Substitutions in a minibinder against a GCN5-related N-acetyltransferase

Our target was a GCN5-related N-acetyltransferase from Betaproteobacteria.

Target sequence: MILIKSWQDAQREAYPIRKLVFIEEQGVPEEMELDVFDPLAQHALAYLDSQCIGTARLLAPSRTTGRIGRMAVLPQYRKQGHGGRLLRALLEQGQSKGITQFELHAQLSAIPFYEQLGFIAQGATYDEAGIAHRDMILSI

Starting binder sequence: QELSSEEEFFENLEKRIDLYARIEKLSPSEKHELARLINKLAAKISYKEMLEVIRKFVDKAEKRRRQQ

Here is the predicted structure of the unmutated complex.
Amino acid sequence: MILIKSWQDAQREAYPIRKLVFIEEQGVPEEMELDVFDPLAQHALAYLDSQCIGTARLLAPSRTTGRIGRMAVLPQYRKQGHGGRLLRALLEQGQSKGITQFELHAQLSAIPFYEQLGFIAQGATYDEAGIAHRDMILSI
Amino acid sequence: QELSSEEEFFENLEKRIDLYARIEKLSPSEKHELARLINKLAAKISYKEMLEVIRKFVDKAEKRRRQQ
Repeated sequence: MILIKSWQDAQREAYPIRKLVFIEEQGVPEEMELDVFDPLAQHALAYLDSQCIGTARLLAPSRTTGRIGRMAVLPQYRKQGHGGRLLRALLEQGQSKGITQFELHAQLSAIPFYEQLGFIAQGATYDEAGIAHRDMILSI
Repeated sequence: QELSSEEEFFENLEKRIDLYARIEKLSPSEKHELARLINKLAAKISYKEMLEVIRKFVDKAEKRRRQQ
């Protein structure tokens, strides 16, 4: 089950997952994971047996552009389609609000995942939070 | 009644877009200060109250920059 919530309602369940995945597992500095944009985003939460097991967020920098970020699934639930369900829910939500272009900054290891969902990598590789990234875009 | 609900949704979208752009212009230290404030208040105030807290924060930061 996927629910979409404000940061006010999502933080209690989403932040622990993001902390475990980004800060603890990937070594992202906590000050870079803390993000002022969370209150401006819609947050998708994936549930299995009433447990939140994954999260992602959608920001809207403009009426027609959406930014996907903070995609995280607990290690034991990965490769079971939950990331795809989170992403599709946010794409559907954004489309319903008039978004026609979705953007994200993909860690290199995640590019194949986003490609299977229709995103296309563009531009050069760059560092963000100490991890190599590329921009990826989906136009609809 | 239902029109009011749709108007409120549309107005909040425009406010979020405006705040997004203004937050991006904050310094790293200002962003860290705001992030700490947001995390302190997130469980204690409503969504609309949170947007107003953010708006007031960016207003103050912009005012400081104009006075320098």

All the structures and binding outcomes here were predicted by computer, not measured.

We begin with M50T, made with the starting binder as the template. In the binder's third helix, Met50 lay against the target's Gln8 and Pro39. This design ranked lower. Threonine kept the Pro39 contact and formed a hydrogen bond to Gln8, but binder Ile38 lost touch with target Val36. A short polar side chain was probably a poor replacement for methionine's long, flexible one.

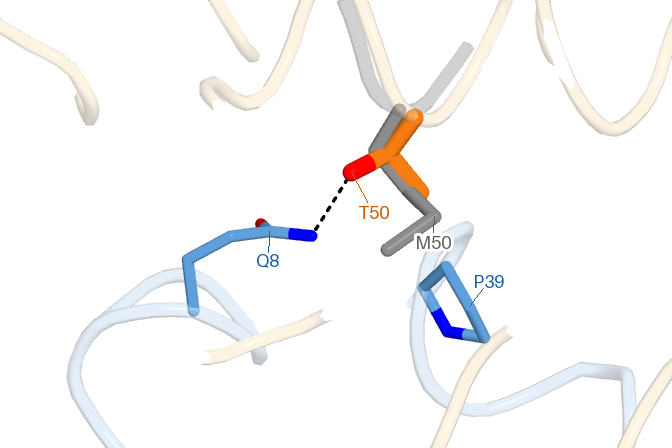
M50T, with the old side chain in gray, the new one in orange, and target residues Gln8 and Pro39 in blue. These views use one predicted model apiece and draw its polar contacts as dashes; the discussion ignores those that don't recur across predictions.

Next came A43Q, in a binder loop where alanine only grazed the target's Gln11. The ranking stayed about the same, and the template was kept. Glutamine did make a hydrogen bond to Gln11, but such a bond may gain little when both partners could bond to water instead.

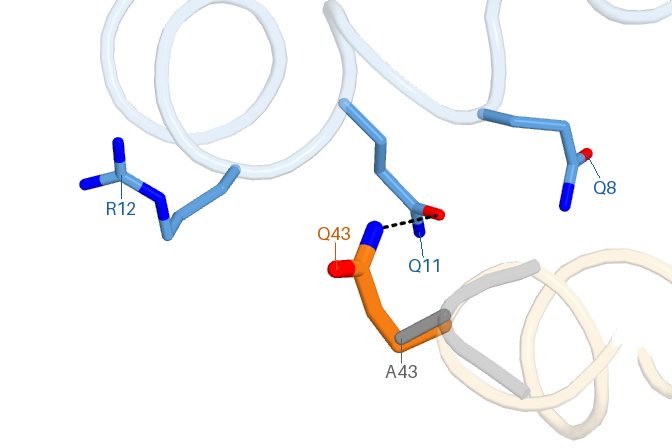
A43Q beside target residues Gln8, Gln11 and Arg12.

F9A removed an aromatic ring from the binder's first helix, where Phe9 had no consistent contact with the target. The design came out level with the template and was set aside. Alanine just brushed the target's Lys97, and the ring apparently contributed little in this setting.

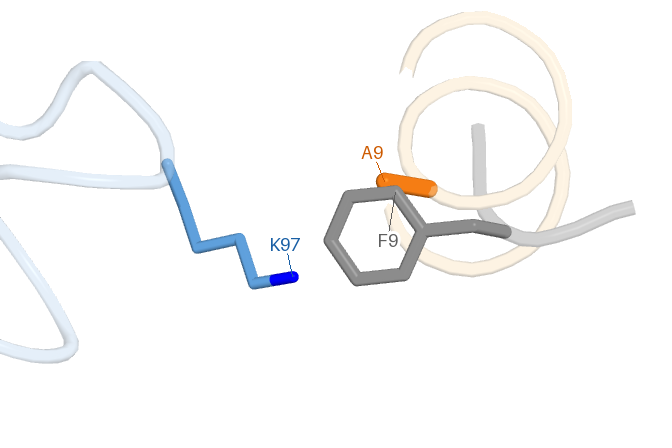
F9A near the target's Lys97.

A42S added a hydroxyl in the binder's second helix, where Ala42 made glancing contact with the target's Trp7, Gln8 and Gln11. It ranked about the same, leaving the template unchanged. Serine formed a hydrogen bond to Gln11 and a backbone hydrogen bond with Gln8, while binder His32 lost contact with target Glu31. Again, extra polar bonds in this area seemed to count for little.

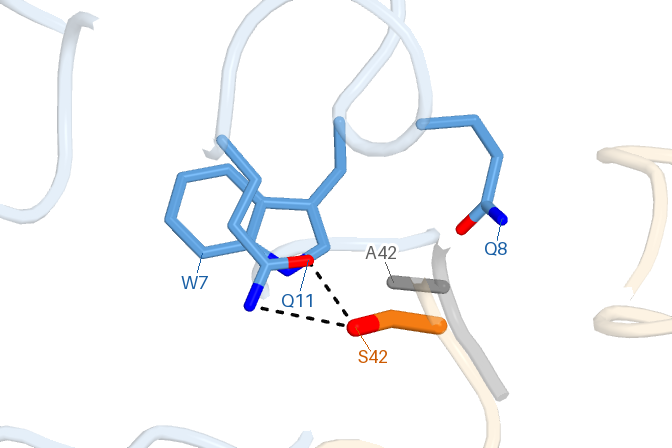
A42S with target residues Trp7, Gln8 and Gln11.

What about F9V together with A43S? Binder Phe9 had no regular partner, and Ala43 only skimmed the target's Gln11. The pair made no real difference in silico and was not kept. Valine found no lasting contact and serine stayed at the fringe of Gln11, consistent with both positions being tolerant in this template.

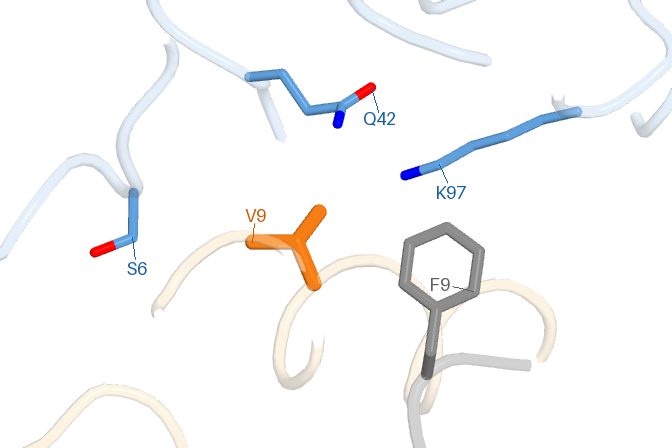
F9V with target residues Ser6, Gln42 and Lys97, the old binder overlaid on the new pose.

S5F placed a large ring near the start of the binder's first helix, where Ser5 had no sustained contact with the target. This design outperformed the template in silico and took its place. Phe5 settled against the target's Lys5, Ser6 and Gln42. Those residues are polar, but their backbone and side-chain carbons offer a surface for a ring, and phenylalanine probably covered a patch beyond serine's reach.

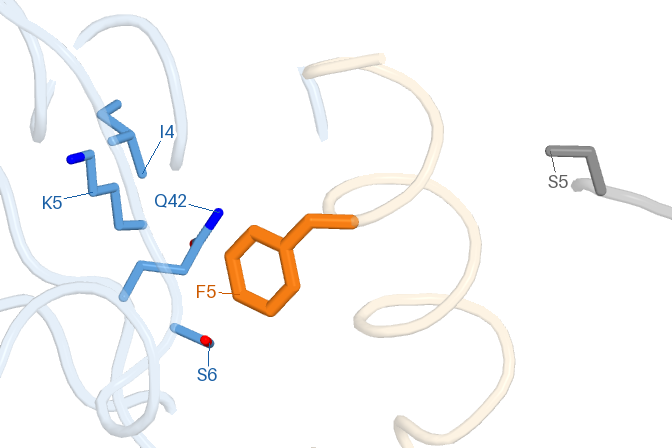
S5F with target residues Ile4, Lys5, Ser6 and Gln42, the old binder overlaid on the new pose.

With Phe5 carried forward, A42P replaced the binder alanine that lightly touched the target's Trp7, Gln8 and Gln11. The design ranked lower. Proline held no steady contact with the target. Binder Ala35 and Asn39 both lost target Leu34, and target Leu40 traded binder Arg16 for Tyr20. Proline lacks the backbone hydrogen that a helix uses for bonding, so it may have distorted the end of the second helix.

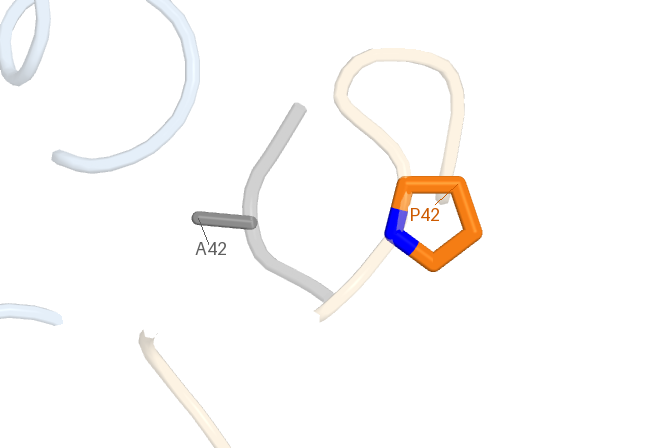
A42P, with the old binder overlaid on the new pose and no target residue near enough to draw.

Another design combined L34N and A42H in the second helix. Binder Leu34 rested on the target's Val36, while Ala42 sat at the edge of target Trp7, Gln8 and Gln11. Together they underperformed in silico. His42 lay against Gln8 and Gln11, with a hydrogen bond to the latter, and Asn34 still met Val36, which gained binder Lys31 but lost Ile38. Putting a polar amide beside hydrophobic Val36 was a plausible cost, although the histidine could also have been responsible.

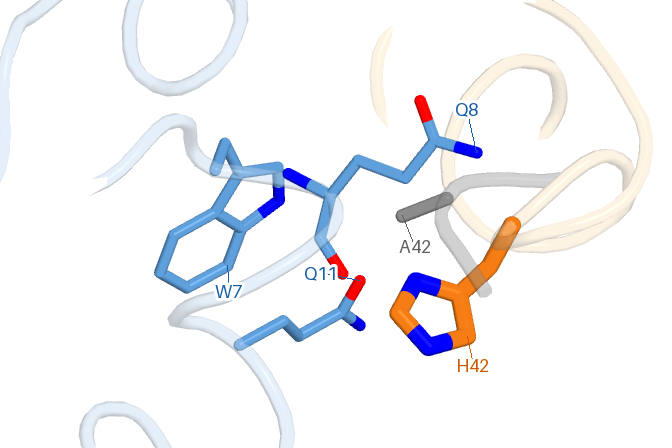
A42H next to target residues Trp7, Gln8 and Gln11.

Now consider I17K with E24D, both in the first helix. Binder Ile17 covered the target's Pro61, Ser62 and Arg63, and binder Glu24 leaned on target Phe37. This design ranked far lower than the template. Lys17 scarcely reached Pro61, and Asp24 scarcely reached Phe37. Lysine may have been unwelcome beside the positive Arg63, and aspartate may have been too short, but their effects could not be separated.

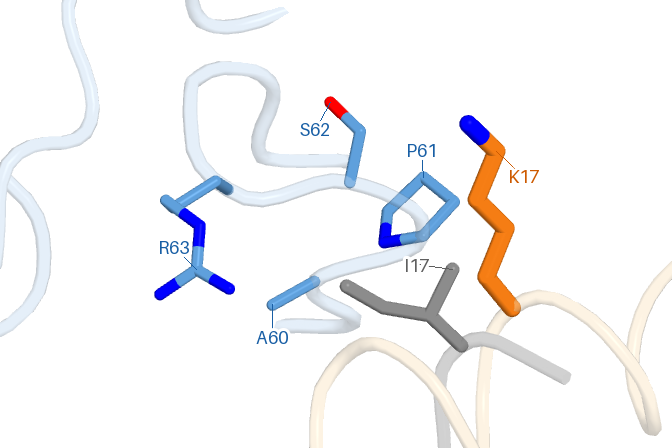
I17K beside target residues Ala60, Pro61, Ser62 and Arg63.

F10W enlarged a ring in the first helix, where binder Phe10 touched the target's Gln42 and Lys97. It ranked higher and became the template. Trp10 spread across target Leu58, Ala60, Gly94, Lys97 and Ile99 and formed a hydrogen bond to Gln93. Binder Glu6 also picked up target Ile4 and Gln93, though the second helix lost some contact. The indole probably filled this partly hydrophobic site more fully, and unlike phenylalanine it had a nitrogen able to donate a hydrogen bond.

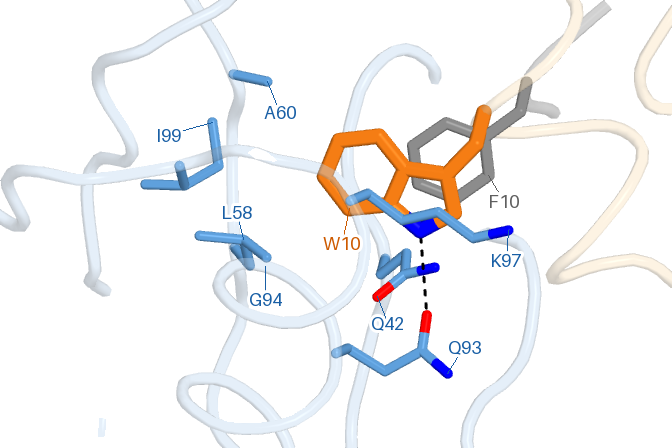
F10W among target residues Gln42, Leu58, Ala60, Gln93, Gly94, Lys97 and Ile99.

On the template carrying Phe5 and Trp10, the next substitution was Y20V. Binder Tyr20, in the first helix, lay against the target's Phe37 and Pro61 and made a hydrogen bond to its Arg67. The valine design ranked lower. Of those partners it kept only Phe37, and binder Ile23 lost target Leu40, although Leu19 and Ile54 of the binder gained it. Valine likely lacked the length to span this site, and it had no hydroxyl to offer Arg67.

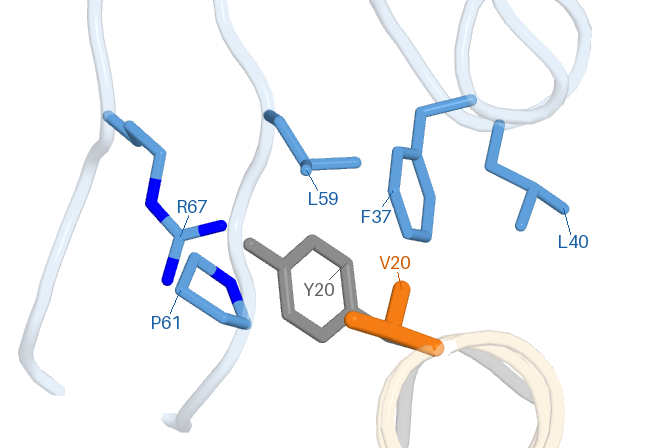
Y20V with target residues Phe37, Leu40, Leu59, Pro61 and Arg67.

Y20I was then paired with I45N. Here binder Tyr20 had the same target partners, Phe37, Pro61 and Arg67, while Ile45, in a binder loop, just brushed target Gln8. The design underperformed by a wide margin in silico. No reliable bound arrangement emerged, so there were no new contacts to interpret. Losing the tyrosine plausibly contributed, but the loop substitution may have mattered too.

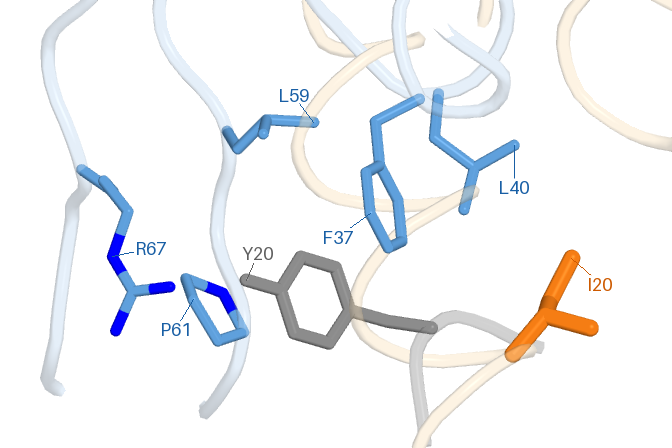
Y20I overlaid on the earlier design's pose, with target residues Phe37, Leu40, Leu59, Pro61 and Arg67.

Y20E came together with I38M. Binder Tyr20 bridged target Phe37, Pro61 and Arg67, and Ile38, in the binder's second helix, sat on target Val36 and Pro39. The result was a lower ranking. Methionine preserved the isoleucine's contacts, but glutamate held only Phe37, with no salt bridge to Arg67, and binder Ile17, Ile23 and Met50 each lost some packing. That pointed toward the missing ring, without ruling out a cost from Met38.

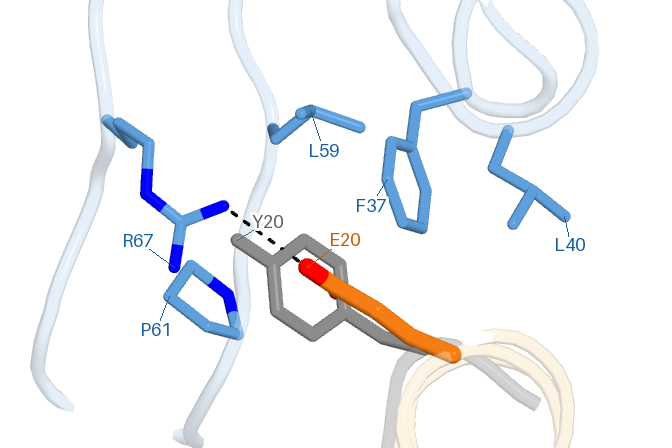
Y20E near target residues Phe37, Leu40, Leu59, Pro61 and Arg67.

The next design joined E14D with A43L. In the first helix, binder Glu14 lay along the target's Arg63 and formed a salt bridge with it, while binder Ala43 grazed target Gln11. The pair ranked higher, and both substitutions entered the template. Asp14 kept the salt bridge without the packing, and Leu43 reached target Arg12. Among other shifts, binder Ala42 gained a backbone hydrogen bond with target Gln8. Leucine may have used the hydrocarbon stretch of Arg12 in a way that glutamine and serine had not, but neither substitution was tried alone, so the credit belongs to the pair.

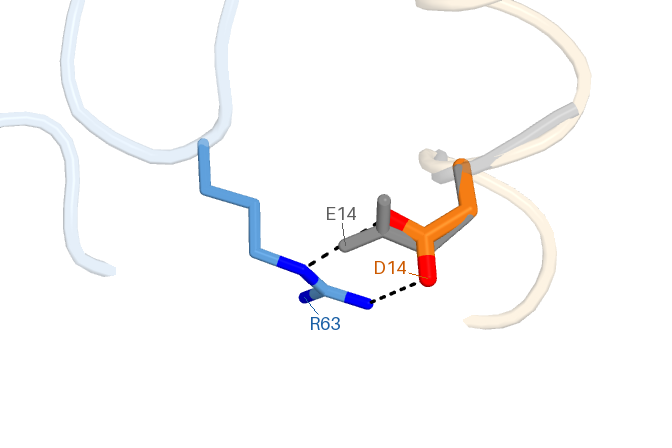
E14D beside the target's Arg63.

From that template, E24Q removed the charge of binder Glu24, which rested on the target's Phe37. The ranking hardly moved, and glutamate stayed. Glutamine kept the Phe37 contact, suggesting that length mattered more than charge here. Binder Tyr20 lost its contact with target Leu59 and its hydrogen bond to Arg67, so that bond alone probably did not explain the tyrosine's value.

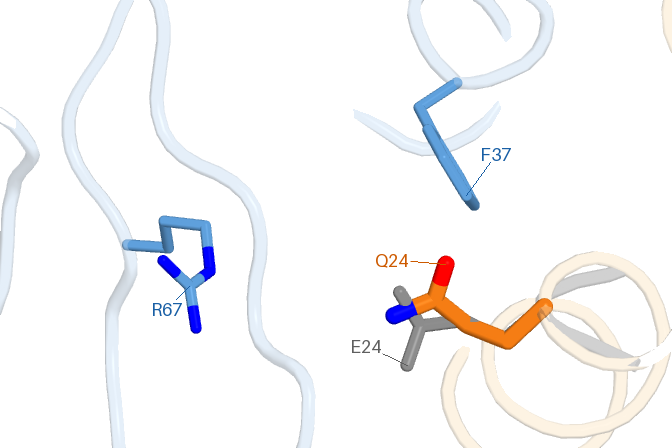
E24Q with target residues Phe37 and Arg67.

How about Y20H with A35P? In this template, binder Tyr20 touched the target's Phe37, Leu59 and Pro61 and bonded to Arg67, and binder Ala35 skimmed target Val36. In silico, the design underperformed. Histidine retained Phe37 and Pro61 but lost Leu59 and Arg67, while proline came to rest on Val36. The smaller ring, strain from a proline within the second helix, or both could have been the cause.

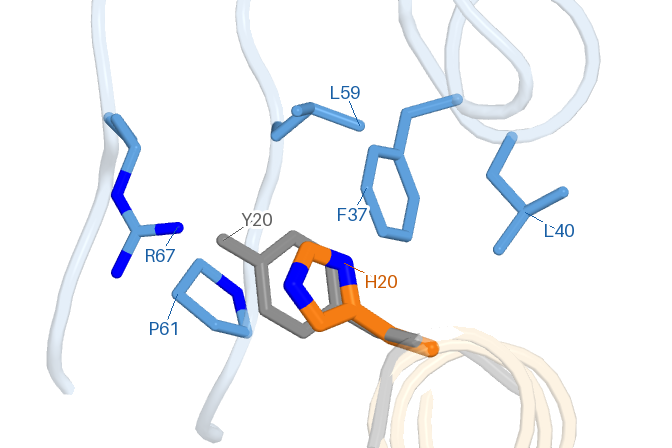
Y20H among target residues Phe37, Leu40, Leu59, Pro61 and Arg67.

F5M put a flexible chain in place of binder Phe5, whose ring covered the target's Lys5, Ser6 and Gln42. It ranked far lower. Methionine held only Ser6, and the losses spread: binder Glu6 left target Ile4 while gaining Gln93, binder Trp10 left target Gln42, and binder Tyr47 left target Gln8. With serine also ranking below phenylalanine here, the site seemed to favor a broad, rigid ring, and hydrophobic character alone appeared insufficient.

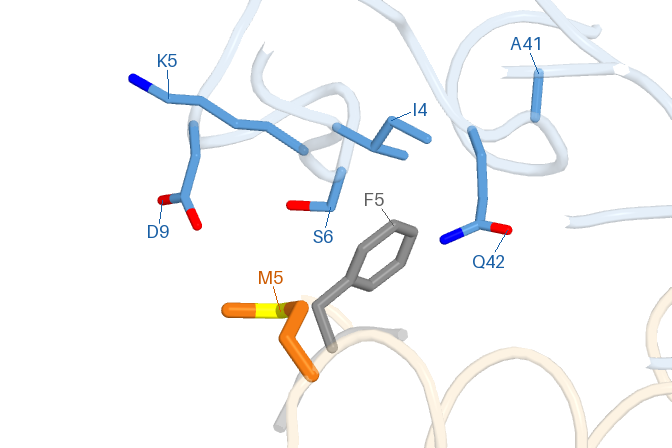
F5M with target residues Ile4, Lys5, Ser6, Asp9, Ala41 and Gln42.

M50Y introduced a ring in the third helix, where binder Met50 lay on the target's Gln8 and Pro39. This design ranked lower than the template. Tyrosine kept those contacts, added target Trp7 and formed a hydrogen bond to Gln11. However, target Gln8 lost both its backbone hydrogen bond with binder Ala42 and its contact with binder Tyr47. The bulkier side chain may have made its contacts at its neighbors' expense.

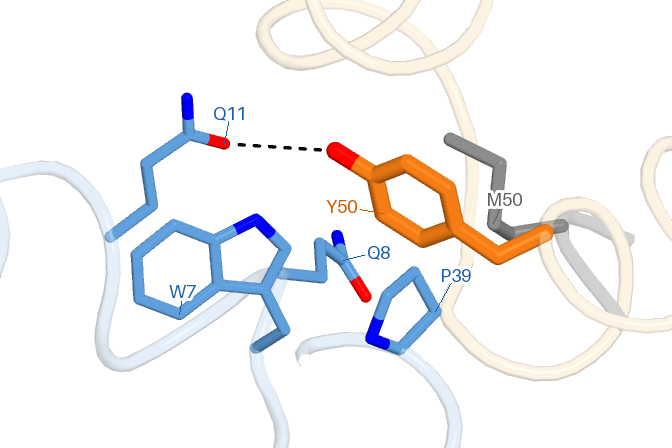
M50Y beside target residues Trp7, Gln8, Gln11 and Pro39.

The best design overall carried S5F, F10W, E14D and A43L. It ranked far higher than the starting binder, and its interface was predicted with confidence.

Final binder sequence: QELSFEEEFWENLDKRIDLYARIEKLSPSEKHELARLINKLALKISYKEMLEVIRKFVDKAEKRRRQQ

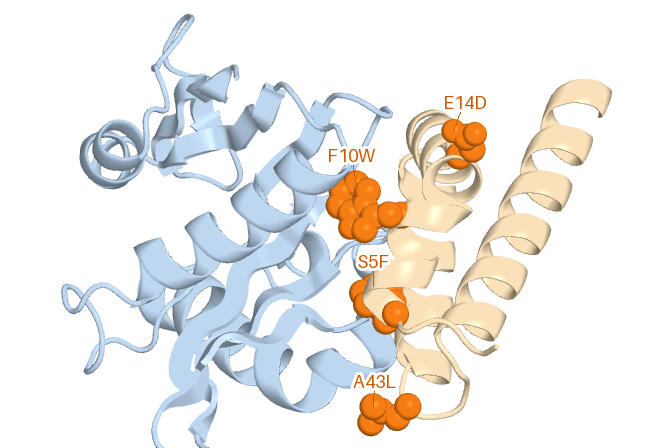
The whole final complex, with the target in pale blue, the binder in pale orange, and side chains that differ from the start as orange spheres.

So what did this target want from a binder? The predictions favored aromatic side chains along the binder's first helix: Phe5 against target Lys5, Ser6 and Gln42; Trp10 among target Leu58, Gly94, Lys97 and Ile99, with a hydrogen bond to Gln93; and Tyr20 across target Phe37, Leu59 and Pro61, reaching Arg67. With less certainty, because the evidence came largely from paired substitutions, they favored a hydrophobic Ile17 on the target's Pro61 loop, a glutamate or glutamine at binder position 24 to reach target Phe37, and the combination of an acidic Asp14 at target Arg63 with a nonpolar Leu43 at target Arg12.

On the other helices, the predictions favored keeping binder Leu34, Ile38 and Met50 as nonpolar cover for the target's Val36 and Pro39, with methionine preferred to both threonine and tyrosine at position 50. They argued against replacing the binder's Phe5 or Tyr20, against proline in its second helix, and against combining lysine at 17 with aspartate at 24. New hydrogen bonds to the target's Gln8 or Gln11 were not enough by themselves to improve predicted binding, and the designs that rose all added packing as well as keeping the main contacts in place.